An aspartate on one helix of the target, a protein identified as Transporter, sits cradled by backbone hydrogen bonds from the CDR-H2 loop of the starting antibody Fv. Nearby, the target offers aromatic side chains, a glutamate and a glutamine.

Target sequence: MESQPNNPLHGKTLEAILNELVDYYGWEQMGYYVNINSFQHEPSVKSSLNFLRKTPWARKKVEDLYLKMQERK

Starting design: VH: EVKLVESEGGLVQPGSSMKFSCTASGFTFNLYNMAWVRQVPGKGLEWVANIGIFGKYTDYLDSLKSRFIISRDNAKNILYLQMSSLKSEDTATYYCARSDGPRGFKYWGQGTTLTVSS VL: DIVMTQSQKFMSTSVGDRVSVTCKASQNIGNLLAWYQQKPGQSPKALIYSASTRFSGVPDRFTGSGSGTDFTLTINNVQSEDLAYFCQQTLDNRATFGGGTKLEIK

This is the structural model for those sequences.
């Protein structure tokens, strides 16, 4: 895998992106849109960050969902 | 057992303020978005406000935005609704509800009645 | 906002009847629709989510159907305590409810 995927919002950390998403959607809706185990089984920001930092395909899905959320604002 | 218990309602005059609380138990409160939904006597259900799990995201029925504030205390498992500049049309039963996302509102409180009358 | 319409506000029926309550969304919401029951003096009770899936403990006399914009709650063996039914779209965080359908039991 290459370097970290591009941050679609310049200056935003993955943690900031995840915090905004979870607060907007809640864990139930997050699990509905992005089907990964860390969102569905005892979810937390910490455990989800650990998974996303190691899993580029999942990180990409989360970043894409963030862009969709920003378009709705 | 999941429970949502709203604080006692009341009779207030127009222009007054009031704050409702809703105490949650039987589930992990900080994993769920929460909402207030109201019902005018004899009428249908009207969504009032939503709040995100961290308390930063809030959204309101447009006509209430300037007068109502939703908040939560995740350490105490309490949802709040602060209402100001109350009008007669705010007379309703107010329900605390847990948002289950695409499943809607699975759990509702017993409701608490606000009457705004001179 | 997504407008939810329940065109019949009242429906006359009798204990034991089969009744269909309809709900129409102003746009395609897929299957993201919930049904609630409300009895006099009580808070709403969740019956159906995802248009057709019953919540745990809901009797099988309640069935939901439809997708897109047109949805139906079918109530078999109507009981004397059955009173009002509301639909809600669950696609958008800004929840909207139908105006409700009240059963008048004869």
């Amino acid at each position: 895998m290459e370097s970290q995927p591009n941050n679609p919002l310049h200056g935003k950390t993955l943690e900031a992106i995840l915090n905004e998403l979870v607060d907007y959607y809640g864990w139930e809706q997050m699990g509905y849109y992005v089907n990964i185990n860390s969102f569905q089984h005892e979810p937390s920001v910490k455990s989800s960050l650990n998974f996303l930092r190691k899993t580029p395909w999942a990180r990409k899905k989360v970043e894409d969902l963030y862009l969709k959320m920003q378009e709705r604002k | 057992e999941v429970k949502l218990v709203e604080s006692e309602g009341g009779l207030v005059q127009p222009g007054s303020s009031m704050k409702f609380s809703c105490t949650a138990s039987g589930f992990t409160f900080n994993l769920y978005n929460m909402a207030w939904v109201r019902q005018v006597p004899g009428k249908g259900l009207e969504w009032v406000a939503n709040i995100g799990i961290f308390g930063k995201y809030t959204d309101y029925l447009d006509s209430l935005k300037s007068r109502f504030i939703i908040s939560r205390d995740n350490a105490k498992n309490i949802l709040y609704l602060q209402m100001s500049s109350l009008k007669s049309e705010d007379t309703a039963t107010y329900y605390c509800a847990r948002s289950d996302g695409p499943r809607g509102f699975k759990y509702w409180g017993q409701g608490t009645t606000l009457t705004v009358s001179s | 906002d997504i407008v939810m319409t329940q065109s019949q506000k009242f429906m006359s029926t009798s204990v034991g009847d089969r009744v269909s309550v309809t709900c129409k969304a102003s746009q395609n919401i897929g299957n993201l629709l919930a049904w609630y029951q409300q009895k006099p003096g009580q808070s709403p009770k969740a019956l159906i989510y995802s248009a057709s899936t019953r919540f745990s403990g809901v009797p099988d006399r309640f069935t939901g159907s439809g997708s897109g914009t047109d949805f139906t709650l079918t109530i078999n063996n109507v009981q004397s305590e059955d009173l009002a039914y509301f639909c809600q779209q669950t696609l958008d965080n800004r929840a909207t409810f139908g105006g409700g359908t009240k059963l008048e039991i004869k």

The prefixes H: and L: mark the antibody's heavy and light chains, target residues carry no prefix, and numbering is sequential along each chain. Each variant is made from, and compared with, the best design so far, called the parent sequence. All structures and outcomes are computed predictions, and none has been confirmed by experiment.

What does H:Gly52→Ala + H:Phe54→Glu do in CDR-H2? The modelled interface deteriorates sharply. In the parent sequence, H:Gly52 grazes Asp23, while H:Phe54 lies against Asn19, Val22 and Asp23. The variant cannot be placed reliably on the target. Crowding by the new methyl group and repulsion between glutamate and Asp23 are both plausible causes.

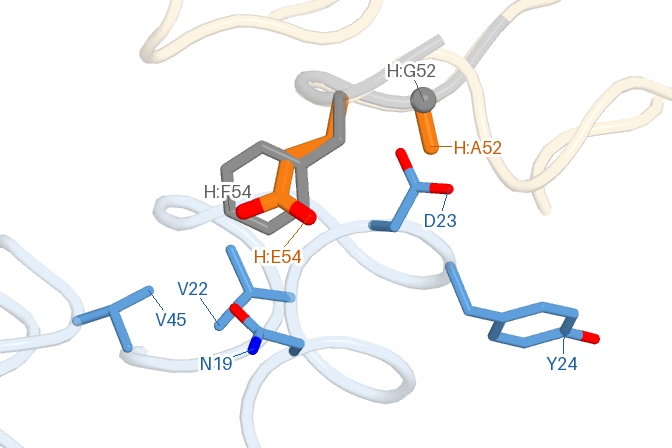
H:Gly52→Ala + H:Phe54→Glu is overlaid on the earlier pose near Asn19, Val22 and Asp23, with old side chains gray, new ones orange and target residues blue. Throughout, dashed lines are the polar contacts of just the one model drawn; some don't hold up in repeat predictions, and the text doesn't count them.

How does L:Leu91→Lys fare in CDR-L3? It is predicted to be tolerated, without gain, and is not kept. Leucine and lysine alike only brush Gln29 and Tyr33, so the new charge probably has little to act on.

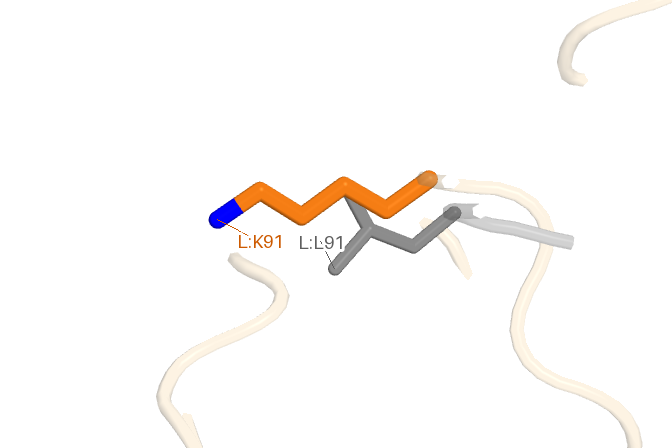
L:Leu91→Lys is shown with no target residue near enough to draw.

What about L:Asp92→Pro next door? This mutation is predicted to improve binding and joins the parent sequence. Aspartate has no lasting contact, whereas proline rests against Tyr25, Gln29 and Tyr33. The L:Thr90 backbone gains a hydrogen bond to Gln29, and L:Asn93 trades its bond to the Tyr24 backbone for packing. A nonpolar ring likely suits this aromatic patch better than a carboxylate does.

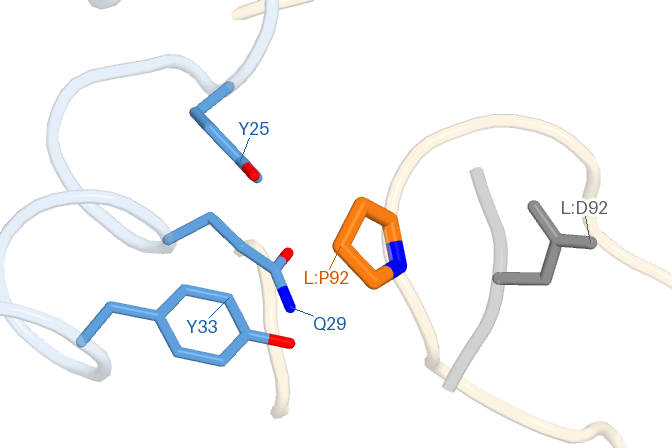
L:Asp92→Pro appears beside Tyr25, Gln29 and Tyr33.

What follows from H:Gly101→Val + L:Leu32→Phe, in CDR-H3 and CDR-L1? The modelled interaction gets weaker. Valine presses on Gln29, which glycine only skims, and phenylalanine extends leucine's Tyr32 contact to Tyr33. However, H:Pro102 leaves Glu28, L:Thr90 loses its bond to Gln29, and the acidic H:Asp100 comes close to Glu28. These costs may outweigh the added packing, though neither mutation can be singled out.

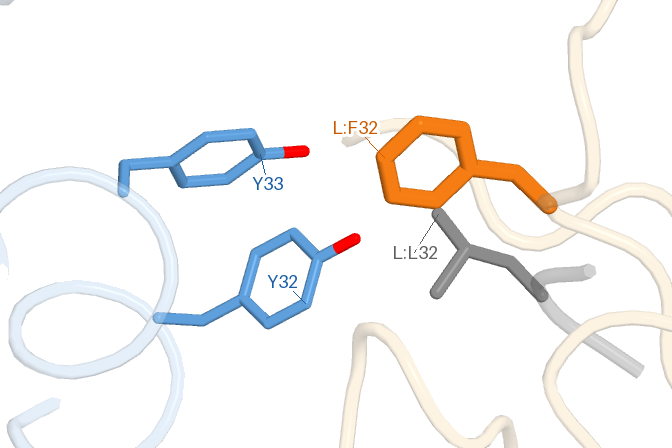
L:Leu32→Phe is drawn with Tyr32 and Tyr33.

How does CDR-H2 respond to H:Ile53→Trp? The mutation is predicted to be severely damaging. Isoleucine fits against Val22 and Trp27 while its backbone bonds to Asp23. With tryptophan, no dependable arrangement of the complex emerges, which suggests that the large indole does not fit.

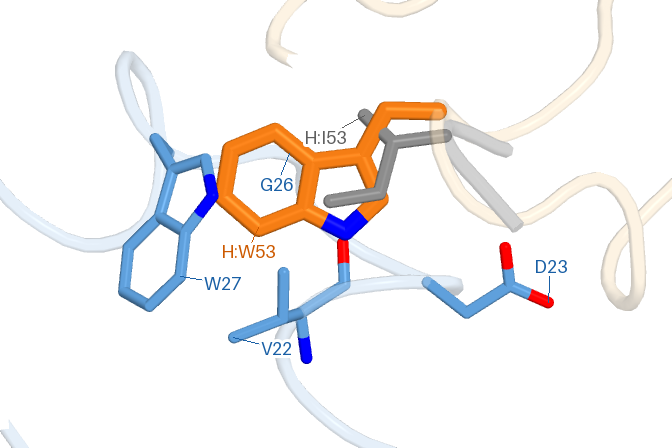
H:Ile53→Trp is superimposed on the earlier pose near Val22, Asp23 and Trp27.

What happens with H:Asn33→Tyr in CDR-H1? The modelled interaction gets much weaker. In this parent sequence, asparagine hydrogen-bonds to the Tyr25 backbone. Tyrosine bonds to the Tyr24 backbone and lies against Tyr24 and Tyr25, but Glu28 loses both its contact with H:Pro102 and its salt bridge with H:Arg103. The rigid ring may make room for itself at the expense of CDR-H3.

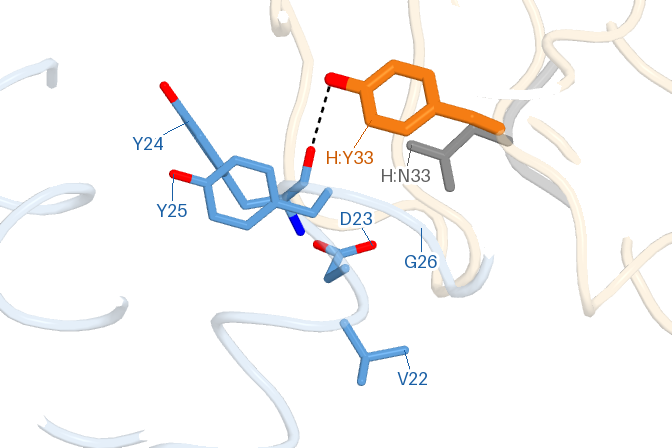
H:Asn33→Tyr is shown alongside Tyr24, Tyr25 and Gly26.

Where does L:Pro92→Thr lead? It is predicted to impair binding, so proline stays. Threonine keeps none of the packing against Tyr25, Gln29 and Tyr33, and the bond from L:Thr90 to Gln29 disappears. Since aspartate also fails to engage here, proline's ring or its constrained backbone seems to matter beyond the removal of a charge.

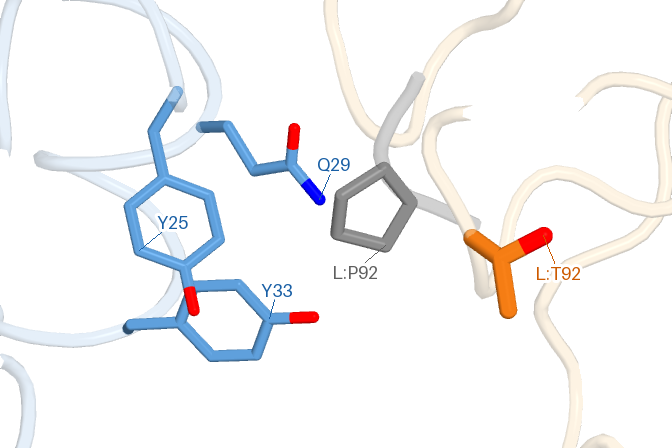
L:Pro92→Thr appears with Tyr25, Gln29 and Tyr33.

What comes of H:Lys56→Phe + H:Tyr57→Trp in CDR-H2? The modelled interface deteriorates greatly. Tryptophan preserves tyrosine's backbone bond to Asp23 and its packing against Asp23 and Tyr24. Phenylalanine, however, loses lysine's backbone bond to Asp23 and hardly reaches that residue. This points toward H:56, although the paired mutations leave the cause uncertain.

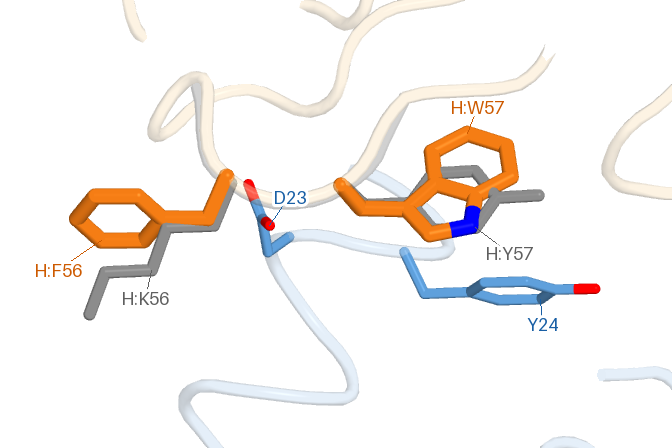
H:Lys56→Phe + H:Tyr57→Trp is drawn beside Asp23 and Tyr24.

And H:Lys56→Thr alone? The modelled interaction gets weaker. Threonine retains the backbone bond to Asp23, but H:Gly55 loses its own, and the salt bridge between H:Arg103 and Glu28 goes too. Lysine may support the loop's shape, or its positive charge may suit the acidic surroundings.

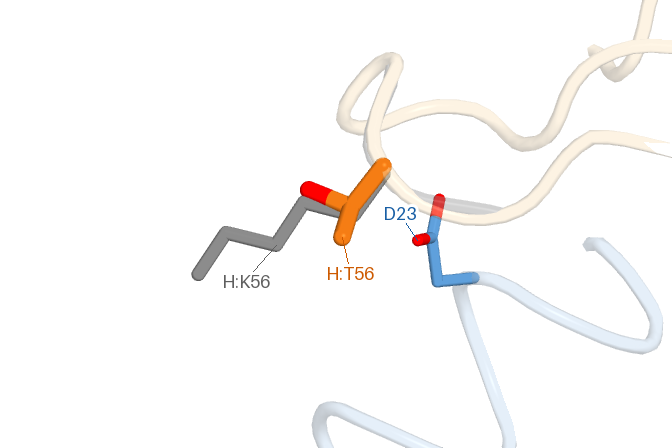
H:Lys56→Thr is shown next to Asp23.

What does H:Asp100→His + H:Pro102→Arg do in CDR-H3? The modelled interface improves, and both mutations are carried forward. Histidine hydrogen-bonds to Glu28, which aspartate scarcely contacts. Arginine keeps proline's packing against Tyr32 and adds a backbone bond to Gln29, although the light chain gives up some contact with both residues. Removing an acid near Glu28 and supplying the backbone NH that proline lacks could each contribute.

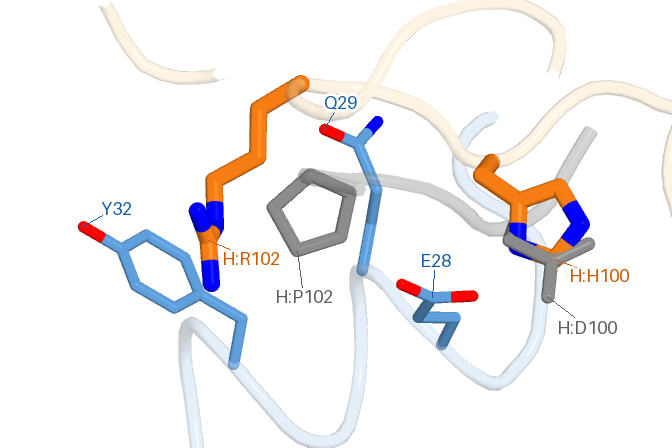
H:Asp100→His + H:Pro102→Arg appears with Glu28, Gln29 and Tyr32.

How does H:Asn33→Lys fare in CDR-H1? It is predicted to be advantageous and enters the parent sequence. Lysine preserves the bond that asparagine now makes to the Tyr24 backbone, and adds packing along Tyr24, Tyr25 and Gly26. Unlike tyrosine, tried in an earlier background, it costs no contacts elsewhere, perhaps because it is slender and flexible.

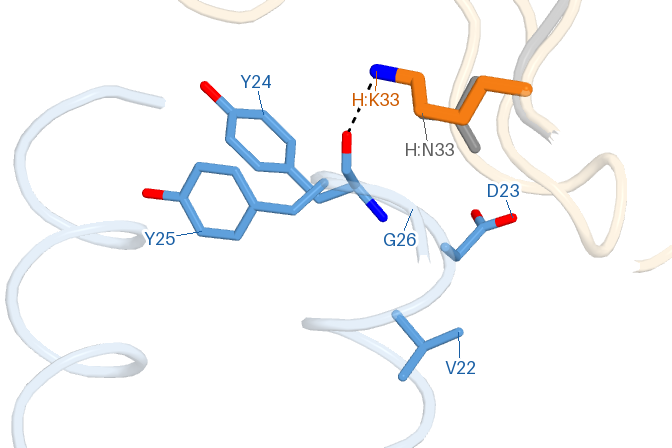
H:Asn33→Lys is drawn alongside Tyr24, Tyr25 and Gly26.

What is the effect of H:Phe54→Met in CDR-H2? Predicted binding is about the same, and phenylalanine stays. Methionine gives up contact with Val22 and Val45 but still touches Asn19 and Asp23, with the backbone bond to Asp23 intact. The lost packing apparently contributes little.

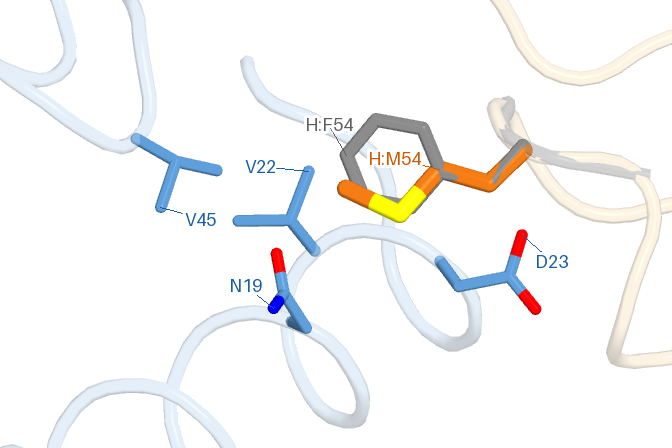
H:Phe54→Met is shown among Asn19, Val22, Asp23 and Val45.

What about H:Tyr57→Ile, further along the loop? This mutation is predicted to impair binding. Both residues bond to Asp23 through the backbone and lie against Tyr24, and isoleucine even adds packing against Asp23. The contacts do not explain the decline.

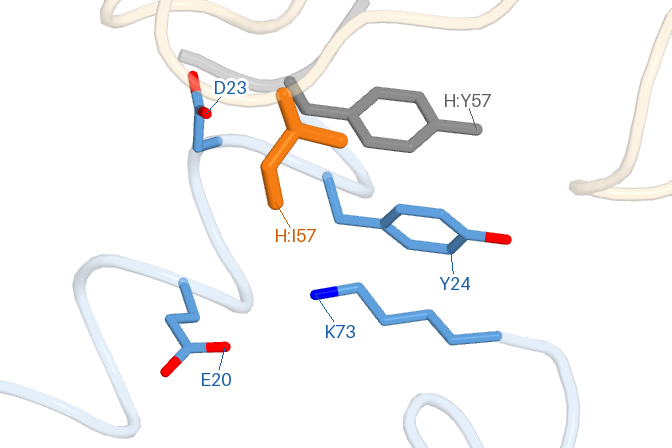
H:Tyr57→Ile appears with Glu20, Asp23, Tyr24 and Lys73.

What happens with H:Phe54→Asn? The modelled interaction holds roughly steady, and the parent sequence is unchanged. Asparagine sheds all of the ring's packing and retains only the backbone bond to Asp23. As with methionine, the main chain seems to do the important work here.

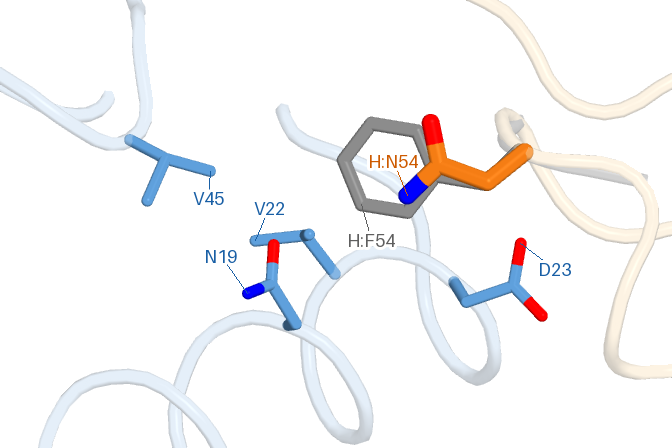
H:Phe54→Asn is drawn with Asn19, Val22, Asp23 and Val45.

Where does H:Ile53→Asp lead? It is predicted to impair binding severely. Isoleucine nestles against Val22, Gly26 and Trp27, whereas the variant yields no trustworthy model of the complex. A carboxylate is probably costly to bury on this nonpolar surface, especially beside Asp23.

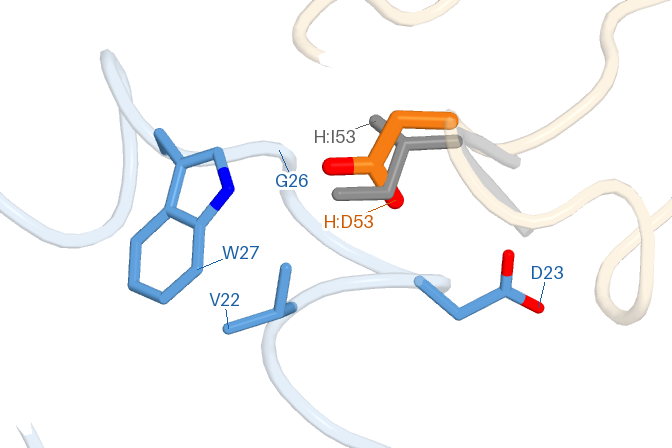
H:Ile53→Asp is overlaid on the earlier pose near Val22, Asp23, Gly26 and Trp27.

How does CDR-H3 respond to H:Arg102→Asn? The mutation is predicted to be tolerated, with no clear gain, so arginine remains. Asparagine keeps the backbone bond to Gln29 and the packing against Tyr32, and exchanges packing against Gln29 for a further hydrogen bond. Arginine's charge and length therefore appear dispensable.

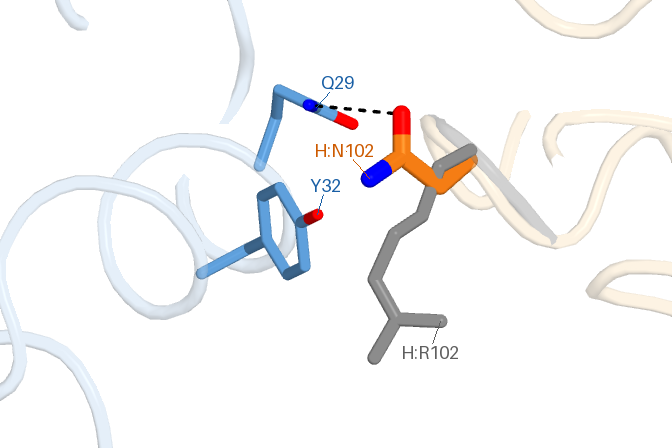
H:Arg102→Asn is shown beside Gln29 and Tyr32.

The best design overall carries H:Asn33→Lys + H:Asp100→His + H:Pro102→Arg + L:Asp92→Pro. Its interface is modelled with confidence, and its predicted binding is far better than that of the starting design.

Final design: VH: EVKLVESEGGLVQPGSSMKFSCTASGFTFNLYKMAWVRQVPGKGLEWVANIGIFGKYTDYLDSLKSRFIISRDNAKNILYLQMSSLKSEDTATYYCARSHGRRGFKYWGQGTTLTVSS VL: DIVMTQSQKFMSTSVGDRVSVTCKASQNIGNLLAWYQQKPGQSPKALIYSASTRFSGVPDRFTGSGSGTDFTLTINNVQSEDLAYFCQQTLPNRATFGGGTKLEIK

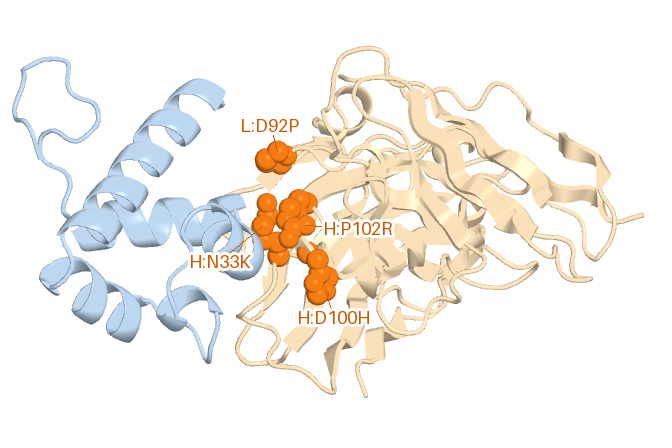
The whole final complex shows the target in pale blue and the binder in pale orange, with side chains that differ from the start as orange spheres.

For this target, the predictions favor a CDR-H2 loop whose backbone, from H:53 to H:57, surrounds Asp23 with hydrogen bonds. Within it, they prefer a medium-sized hydrophobic residue, isoleucine, at H:53 against Val22 and Trp27, along with lysine at H:56 and tyrosine at H:57. H:54 is more permissive, accepting phenylalanine, methionine or asparagine.

Beyond that loop, they favor a flexible lysine at H:33 along Tyr24 to Gly26, and proline at L:92 against Tyr25. In CDR-H3, the favored arrangement meets Glu28 with a hydrogen bond from H:His100 and a salt bridge from H:Arg103, while arginine or asparagine at H:102 offers its backbone to Gln29 and leans on Tyr32.

They disfavor bulky aromatics at H:33 and H:53, an acid at H:53, and threonine at H:56 or L:92. Acids at H:54 and H:100 are suspect too, though that evidence comes only from paired mutations. In these models, extra packing is no guarantee of improvement, particularly when it comes at the expense of contacts with Glu28.